# Shaping a nanobody against a methylmalonyl-CoA mutase domain

A tyrosine at the end of a helix is the landmark of this site on the cobalamin-binding domain of a Flavobacteriaceae methylmalonyl-CoA mutase. Nearby, another helix presents an isoleucine among lysines and glutamates, and the adjoining loops add an aspartate, an arginine and a second tyrosine.

Target sequence: MYNKEIKDDASLKKAQELADIFAEQEGRRPRIMIAEMGKASHDHGTKILATGFADVGFDVDIGSLFQTAKEVAKQAIENDVHVLGISVQIIDYKTLVPQIIEELKKYGCDYIMVIVCGVIPKQDYPFLLNVGTTCIFDPDTKISDTAIEILEILIE

Starting nanobody (VHH) sequence: EVQLLESGGGEVQPGGSLRLSCAASGFTIDDYLTSWYRQAPGKQREWVSHINKRGNIHYAESVKGRFTISRDNAKNTLYLQMSSLRAEDTAVYYCARADITDDDITLVWGQGTLVTVKP

A model of the two together, with the target as the first chain:
């Protein structure tokens, strides 16, 4: 689903530089949790995402195979992540993404950046952005390009 | 016994300042995510600010630049320095500790301290 990063790619090097800048400012590496819901095991796309963000210099959590919005939010809060990536291959994202965001708000943790990862019909983009998704990351986008976008927002 | 005791509330004029304190007992304050919440009359309790276990601080957008959270680990006390106060800041302010369990996150609350900003 997601493309593997090419060694020595210019976008990868820029993303790595931004990750280092963020880490110097923040005092720790940028941290992303990638969450899948309602599955028996993680798929190849999740593993490619995790490897790609790790190559940029993120600390990467692959979340438990969660059943509820509460469980996803709990782990993101407990790990104090900067970014929560919700992988949406099989789940009802129009229900679960708003629920996750509401759980984060309940504990004052809506500063955690929520991104949606997967193939999303363009007609659903306004809904997801309006409920609090920062960006939507489709499988054809390079992980390094998404990381640049994320890191430029976090650094501000 | 876990206790959180807020103090420092009172009446102020718009633009004024107050410092709230939350004395913690029965636990070490920097081992937990500890927070300030507030509840205006007739409204739901809303999050204001917190310090997490790593010492990272976050603020609600409505209070950024005006409120400063801090803690004194030697006194086991959480503080909220409020400045540039507005009428909409009128509320009962609560200190809270987050208890993260296997099943859920729950909040242990203090009794609250009233802040009134005169119109």
């Amino acid at each position: 689903m997601y493309n593997k990063e090419i060694k020595d790619d210019a976008s990868l090097k820029k993303a790595q530089e931004l990750a280092d800048i963020f880490a110097e400012q923040e005092g720790r590496r940028p941290r992303i949790m990638i969450a899948e819901m309602g599955k028996a095991s993680h798929d190849h796309g999740t593993k490619i995402l995790a490897t790609g963000f790790a190559d940029v210099g993120f600390d990467v959590d692959i979340g438990s195979l969660f059943q509820t919005a509460k469980e996803v939010a709990k782990q993101a809060i407990e790990n104090d992540v900067h970014v929560l990536g919700i992988s949406v291959q099989i789940i009802d994202y129009k229900t679960l993404v708003p629920q996750i965001i509401e759980e984060l708000k309940k504990y004052g943790c809506d500063y955690i950046m929520v991104i949606v990862c997967g193939v999303i019909p363009k007609q659903d983009y306004p809904f997801l952005l309006n409920v609090g998704t920062t960006c939507i990351f489709d499988p054809d986008t390079k992980i390094s390009d998404t990381a640049i976008e994320i890191l430029e927002i976090l650094i501000e | 016994e876990v206790q959180l005791l807020e103090s420092g509330g009172g009446e102020v004029q718009p633009g004024g300042s107050l410092r709230l304190s939350c004395a913690a007992s029965g636990f070490t304050i920097d081992d937990y995510l500890t927070s300030w919440y507030r509840q205006a009359p007739g409204k739901q309790r809303e999050w204001v600010s917190h310090i997490n276990k790593r010492g990272n601080i976050h603020y609600a957008e409505s209070v950024k630049g005006r409120f400063t959270i801090s803690r004194d680990n030697a006194k086991n006390t959480l503080y909220l320095q409020m400045s540039s106060l507005r009428a909409e800041d009128t509320a009962v302010y609560y200190c809270a500790r987050a208890d993260i369990t296997d099943d859920d996150i729950t909040l242990v609350w203090g009794q609250g301290t009233l802040v009134t900003v005169k119109p």

Every verdict on binding comes from a predicted interface, so structures and outcomes alike are computed, not measured. Residues are numbered sequentially along each chain, with no antibody scheme. Each step makes substitutions in the best binder so far, called the reference, and is judged against it.

## Step 1: Leu107→Trp

Would the Leu107→Trp variant be expected to bind less well than the starting design?

Prediction: Yes, less well. Binder Leu107, in CDR3, rests against the landmark, target Tyr107. With tryptophan there is no reliable model of the complex, so crowding by the larger ring is only a guess. Leucine stays.

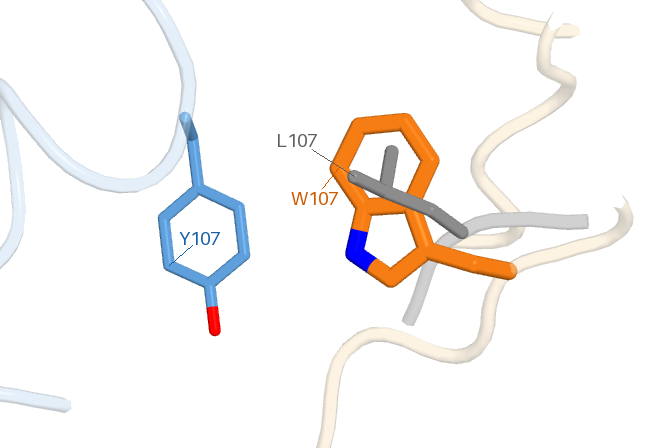
Leu107→Trp beside target Tyr107, with the old side chain gray, the new one orange and the target blue. Dashes in these pictures mark polar contacts in a single prediction; the description keeps to bonds found in a majority of the models.

## Step 2: His50→Asn/Asn52→Lys/His58→Leu

Should I worry that His50→Asn/Asn52→Lys/His58→Leu might wreck predicted binding?

Prediction: Yes, binding is expected to worsen greatly. In the reference's CDR2, His50 lies against target Gly108 and Tyr111, Asn52 hydrogen-bonds to target Asp80, and His58 also meets Tyr111. The variant cannot be placed with confidence, and no single substitution can be blamed. None is kept.

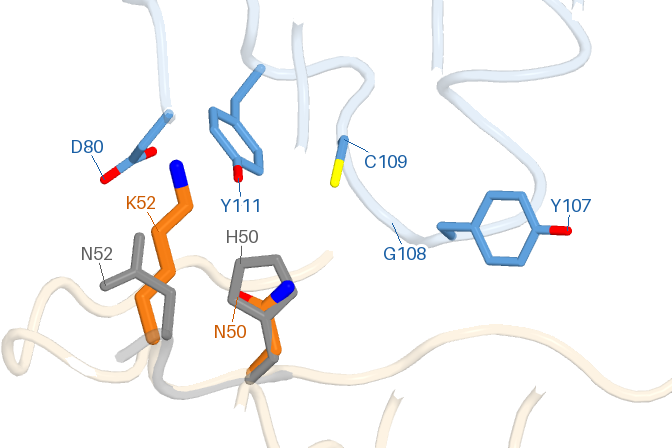
His50→Asn/Asn52→Lys laid onto the earlier pose, near target Asp80, Gly108 and Tyr111.

## Step 3: His58→Ile/Thr101→Tyr/Asp104→Trp

My budget covers only variants that improve predicted binding. Does His58→Ile/Thr101→Tyr/Asp104→Trp qualify?

Prediction: It doesn't; computed binding drops sharply. Binder His58 touches target Tyr111, while in CDR3 Thr101 makes a backbone hydrogen bond to target Lys74 and Asp104 forms a salt bridge with target Lys70. Tryptophan cannot replace that charge pair, but with several changes and no trustworthy pose, the cause remains open. The reference stands.

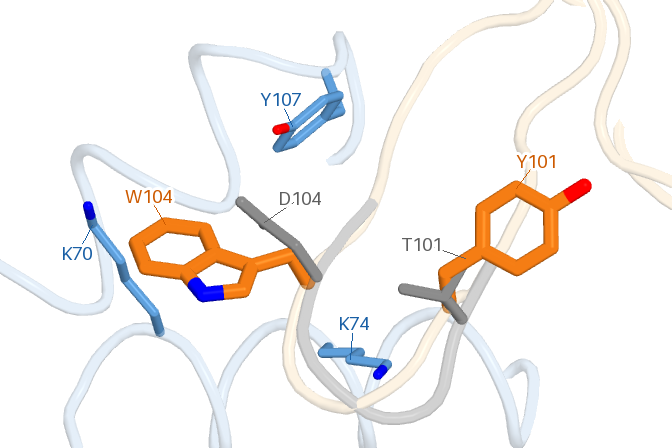
Thr101→Tyr/Asp104→Trp with target Lys70, Lys74 and Tyr107.

## Step 4: Ile100→Phe

Does Ile100→Phe represent an improvement in modelled binding?

Prediction: Yes, a large one. In CDR3, Ile100 lies against target Lys74 and Glu78. Phenylalanine keeps both contacts and also reaches target Ile77, so its ring probably covers more of the helix's nonpolar surface.

Elsewhere, framework Trp47 gains contact with target Tyr107, and binder Asp103 settles against target Glu71 despite their shared negative charge. This variant becomes the reference.

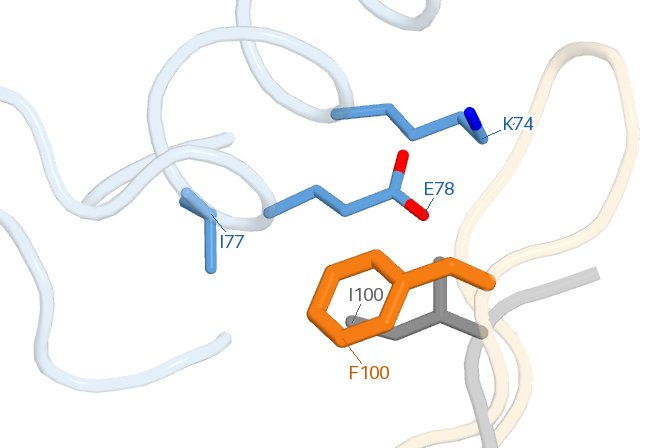
Ile100→Phe with target Lys74, Ile77 and Glu78.

## Step 5: Phe100→Lys

Does Phe100→Lys push the computed affinity up or down?

Prediction: Down, by a lot. The ring spanning target Lys74, Ile77 and Glu78 is gone, and no dependable pose emerges. Lysine could in principle pair with Glu78, but it may be repelled by Lys74 and is a poor cover for Ile77. Phe100 stays.

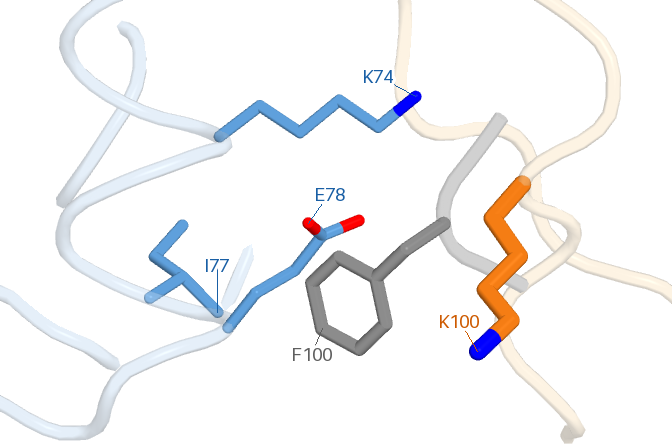
Phe100→Lys with target Lys74, Ile77 and Glu78.

## Step 6: His50→Phe

Is the His50→Phe variant predicted to bind less well than the reference?

Prediction: Yes, far less well. In this reference, binder His50 hydrogen-bonds to the backbone of target Tyr107 and leans on Tyr111. Phenylalanine touches target Cys109 and Tyr111 but has no ring nitrogen for a hydrogen bond. That suggests a ring alone is not enough here, and His50 is retained.

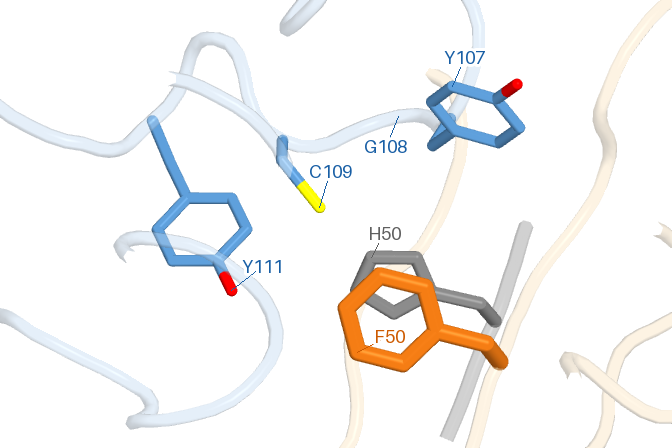
His50→Phe with target Tyr107, Gly108, Cys109 and Tyr111.

## Step 7: Leu107→Ile

I'm worried Leu107→Ile might spoil modelled binding. Should I be?

Prediction: Yes, binding is expected to weaken. Isoleucine still meets target Tyr107, but nearby binder Ile105 loses its contact with target Ile77. Branching closer to the backbone may shift how this stretch of CDR3 sits. The reference keeps leucine.

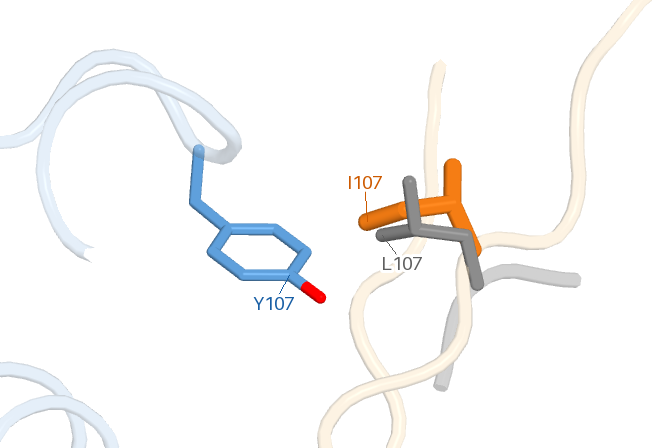
Leu107→Ile beside target Tyr107.

## Step 8: His50→Ala/Asn52→Val/Asn56→Arg

If I can afford only predicted gains, does His50→Ala/Asn52→Val/Asn56→Arg make the cut?

Prediction: It doesn't; modelled binding falls steeply. Alanine and valine cannot make the side-chain hydrogen bonds that His50 and Asn52 form with the target's Tyr107 backbone and Asp80. Binder Asn56 only grazes target Glu26 and Asp80, and with no credible pose, the effect of arginine there is unknown. The lost bonds are a plausible but unisolated cause, and the set is dropped.

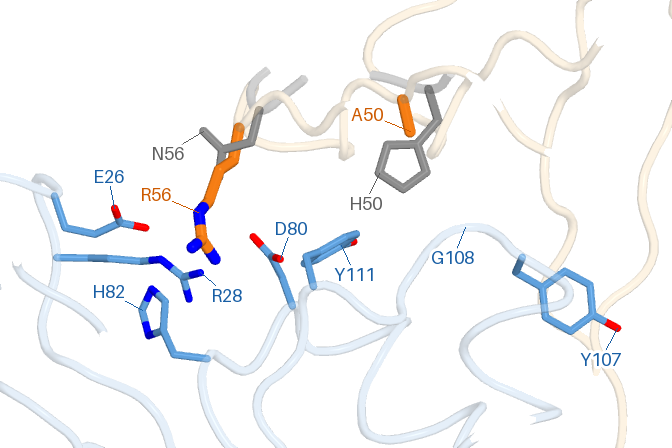
His50→Ala/Asn56→Arg amid target Glu26, Arg28, Asp80, Tyr107 and Tyr111.

## Step 9: Phe100→Glu

Is Phe100→Glu an improvement in computed binding?

Prediction: No, a large regression. Glutamate loses the contacts with target Lys74 and Ile77 and touches only Glu78, whose negative charge it shares. Since lysine also fares badly, this position seems to need nonpolar surface more than a charge of either sign. Phe100 remains.

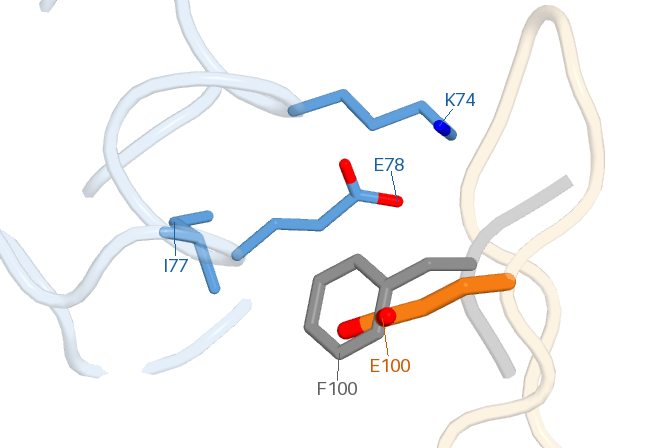
Phe100→Glu with target Lys74, Ile77 and Glu78.

## Step 10: Leu107→Phe

Which way does Leu107→Phe move the predicted affinity?

Prediction: Down. Like leucine, phenylalanine contacts target Tyr107. Binder Trp47, however, trades Tyr107 for target Tyr111, His58 gains a hydrogen bond to target Asp80, and Arg54 stops resting on target Arg28. These mixed shifts give no clear cause, though the tryptophan, isoleucine and phenylalanine results together suggest that leucine's shape fits best. It stays.

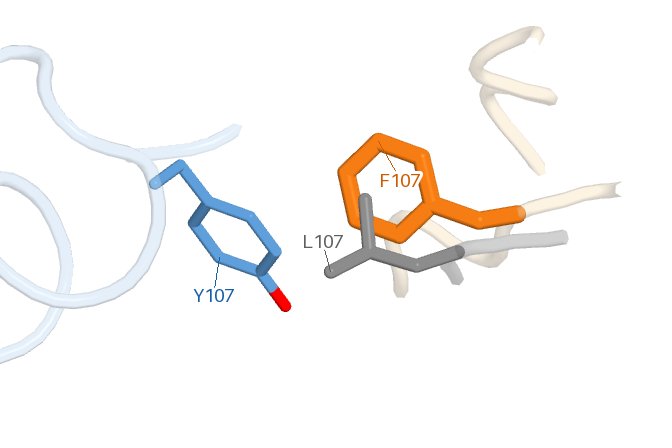
Leu107→Phe beside target Tyr107.

## Step 11: Arg54→Tyr

Would the Arg54→Tyr variant be expected to bind less well than the reference?

Prediction: No, it is expected to bind better. In CDR2, Arg54 forms a salt bridge with target Asp80 but also presses against the positively charged target Arg28. Tyrosine gives up both and lies against target Asn79.

Binder His58 gains a hydrogen bond to target Asp80, Trp47 reaches target Tyr111, and the charge of Asp103 is no longer close to that of target Glu71. Reduced repulsion may contribute in this setting, as may the new contacts. The variant becomes the reference.

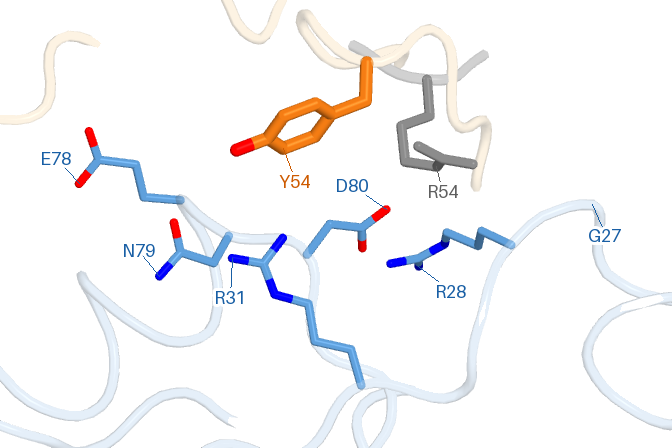
Arg54→Tyr with target Arg28, Asn79 and Asp80.

## Step 12: Ile105→Thr

Is there reason to fear that Ile105→Thr harms predicted binding?

Prediction: Yes, it is computed to do serious harm. Ile105, in CDR3, nestles among target Lys74, Ile77 and Tyr107. The smaller, more polar threonine keeps only Tyr107, including the backbone hydrogen bond, and probably leaves the space between the helices underfilled.

Binder Asp104 also loses its salt bridge to target Lys70, among other losses, and new contacts from binder Tyr37 and Phe100 do not compensate. Ile105 is kept.

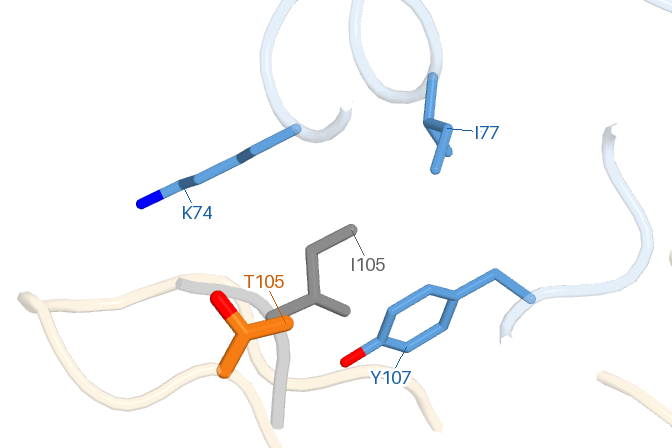
Ile105→Thr with target Lys74, Ile77 and Tyr107.

## Step 13: Ile105→Met

I can fund only variants expected to bind better. Is Ile105→Met one?

Prediction: It isn't; computed binding goes down. Methionine touches the same target residues as isoleucine and keeps the backbone hydrogen bond, though binder Trp47 and Asp103 lose touch with target Tyr107 and Glu71, respectively. The local contacts do not explain the decline; perhaps a flexible chain fills the space less snugly than a branched one. Isoleucine stays.

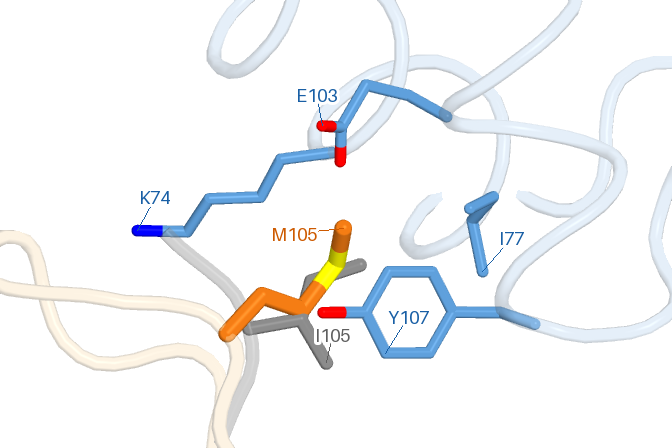
Ile105→Met with target Lys74, Ile77, Glu103 and Tyr107.

## Step 14: Asn56→Phe/Asp103→Arg/Ile105→Asp

Does Asn56→Phe/Asp103→Arg/Ile105→Asp improve modelled binding?

Prediction: No, it is a major setback. At binder position 56, a hydrogen bond to target Asp80 gives way to ring contacts with Arg28 and Asp80. Arg103 leaves target Glu71 and merely brushes Lys74, while Asp105 finds no lasting partner. The polar links from binder Thr101 and Asp104 also disappear.

A charge in place of Ile105 is a likely culprit, given the threonine result, but it is not tested alone. The reference is unchanged.

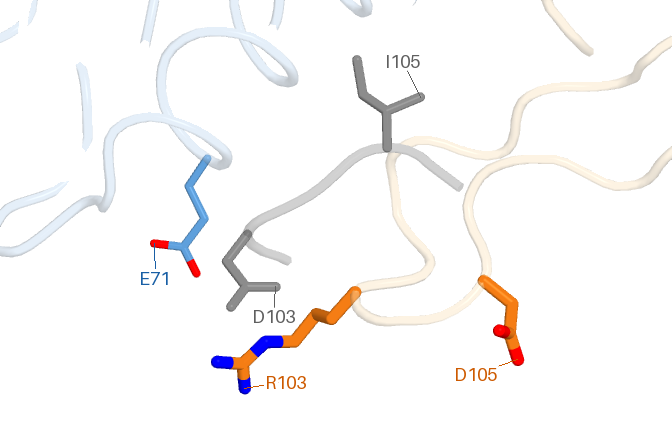
Asp103→Arg/Ile105→Asp with target Glu71, the old binder laid onto the new pose.

## Step 15: Asp103→Ser

In your view, does Asp103→Ser raise or lower the expected affinity?

Prediction: Neither, it seems. Serine touches target Glu71 just as aspartate does. Removing a negative charge beside a glutamate brings no evident benefit, suggesting that this CDR3 side chain contributes little. Asp103 is carried forward.

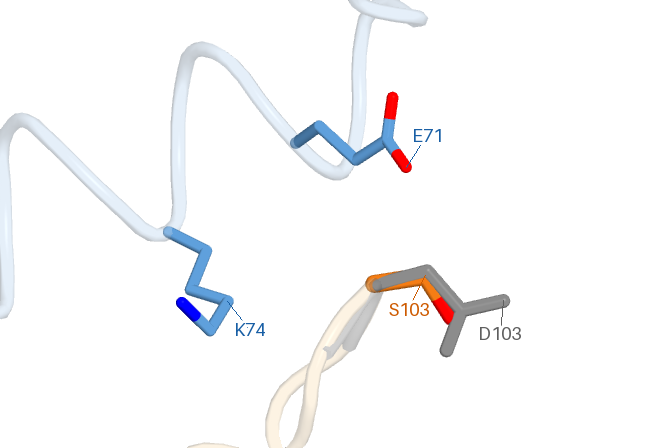
Asp103→Ser with target Glu71 and Lys74.

## Step 16: Leu33→Met/Asn52→Arg/Tyr54→Arg

Is the Leu33→Met/Asn52→Arg/Tyr54→Arg variant predicted to bind less well than the reference?

Prediction: No, it is modelled to bind better. Where Asn52 offers a hydrogen bond to target Asp80, the longer Arg52 forms a salt bridge with it, lies along target Ile77, and hydrogen-bonds to target Tyr111 and the Ile77 backbone. Met33 in CDR1, like leucine, only skims the target. Arg54 returns to its like-charged neighbor, target Arg28.

Binder Tyr37 and His50 gain hydrogen bonds to the backbone of target Lys106 and Tyr107, respectively, while Trp47 and His50 let go of target Tyr111. Arg52 has the richest new contacts, but the credit belongs to the set, which becomes the reference.

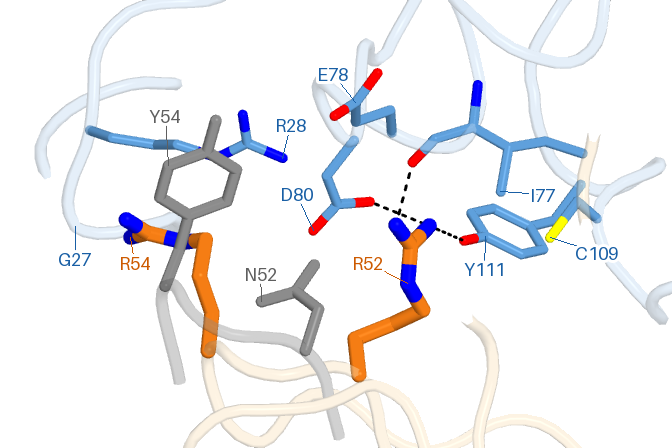
Asn52→Arg/Tyr54→Arg with target Arg28, Ile77, Asp80 and Tyr111.

## Step 17: Phe100→Tyr

Should I be concerned that Phe100→Tyr might ruin predicted binding?

Prediction: No, it seems to leave computed binding alone. Tyrosine covers target Lys74, Ile77 and Glu78 as phenylalanine does. The ring appears to be what counts, with the hydroxyl simply tolerated. Phe100 stays.

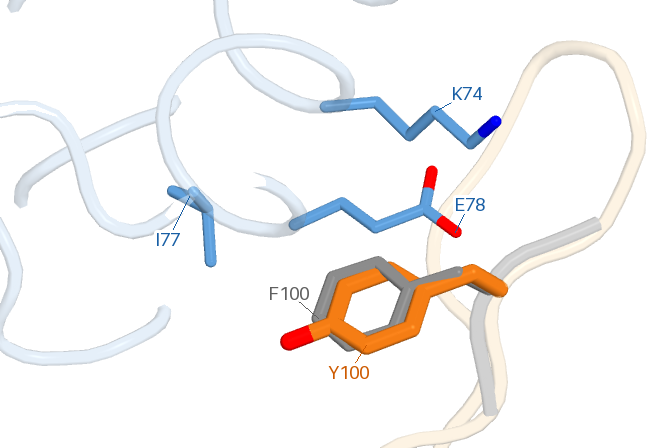
Phe100→Tyr with target Lys74, Ile77 and Glu78.

## Which design is best overall?

The variant from step 16 ranks highest, with a confidently modelled interface and far better predicted binding than the start. It carries Leu33→Met/Asn52→Arg/Ile100→Phe, and position 54 is back to its original arginine.

Final sequence: EVQLLESGGGEVQPGGSLRLSCAASGFTIDDYMTSWYRQAPGKQREWVSHIRKRGNIHYAESVKGRFTISRDNAKNTLYLQMSSLRAEDTAVYYCARADFTDDDITLVWGQGTLVTVKP

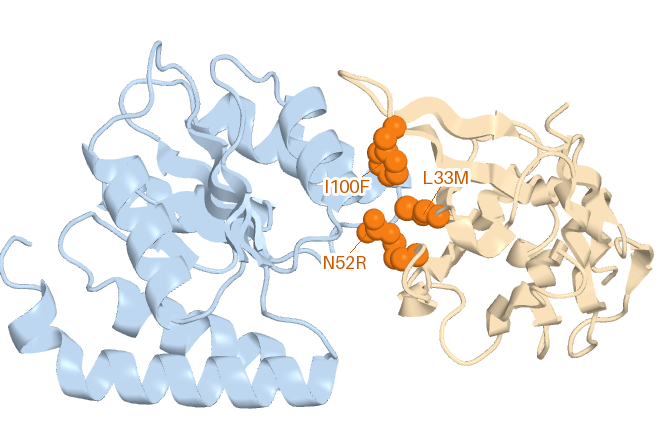
The final complex, with the target pale blue, the binder pale orange and the side chains that differ from the start as orange spheres.

## What does this target want from a binder?

The predictions favor a CDR3 that covers target Lys74, Ile77 and Tyr107 with well-fitted nonpolar side chains: phenylalanine or tyrosine at binder position 100, isoleucine at 105 and leucine at 107. Beside them, binder Thr101 and Asp104 make polar links to target Lys74 and Lys70, though neither is tested alone. Position 103 accepts aspartate or serine.

In CDR2, they favor polar partners for target Asp80, Tyr111 and the nearby backbone. That means a hydrogen-bonding histidine at binder position 50 and, as part of a combined change, arginine at 52. Tyrosine is preferred at 54 when changed alone, but it is untested alongside Arg52.

The predictions argue against either charge at binder position 100, a small polar or flexible residue at 105, an aromatic ring or isoleucine at 107, phenylalanine at 50, and combined changes that strip CDR2 of its hydrogen-bonding side chains.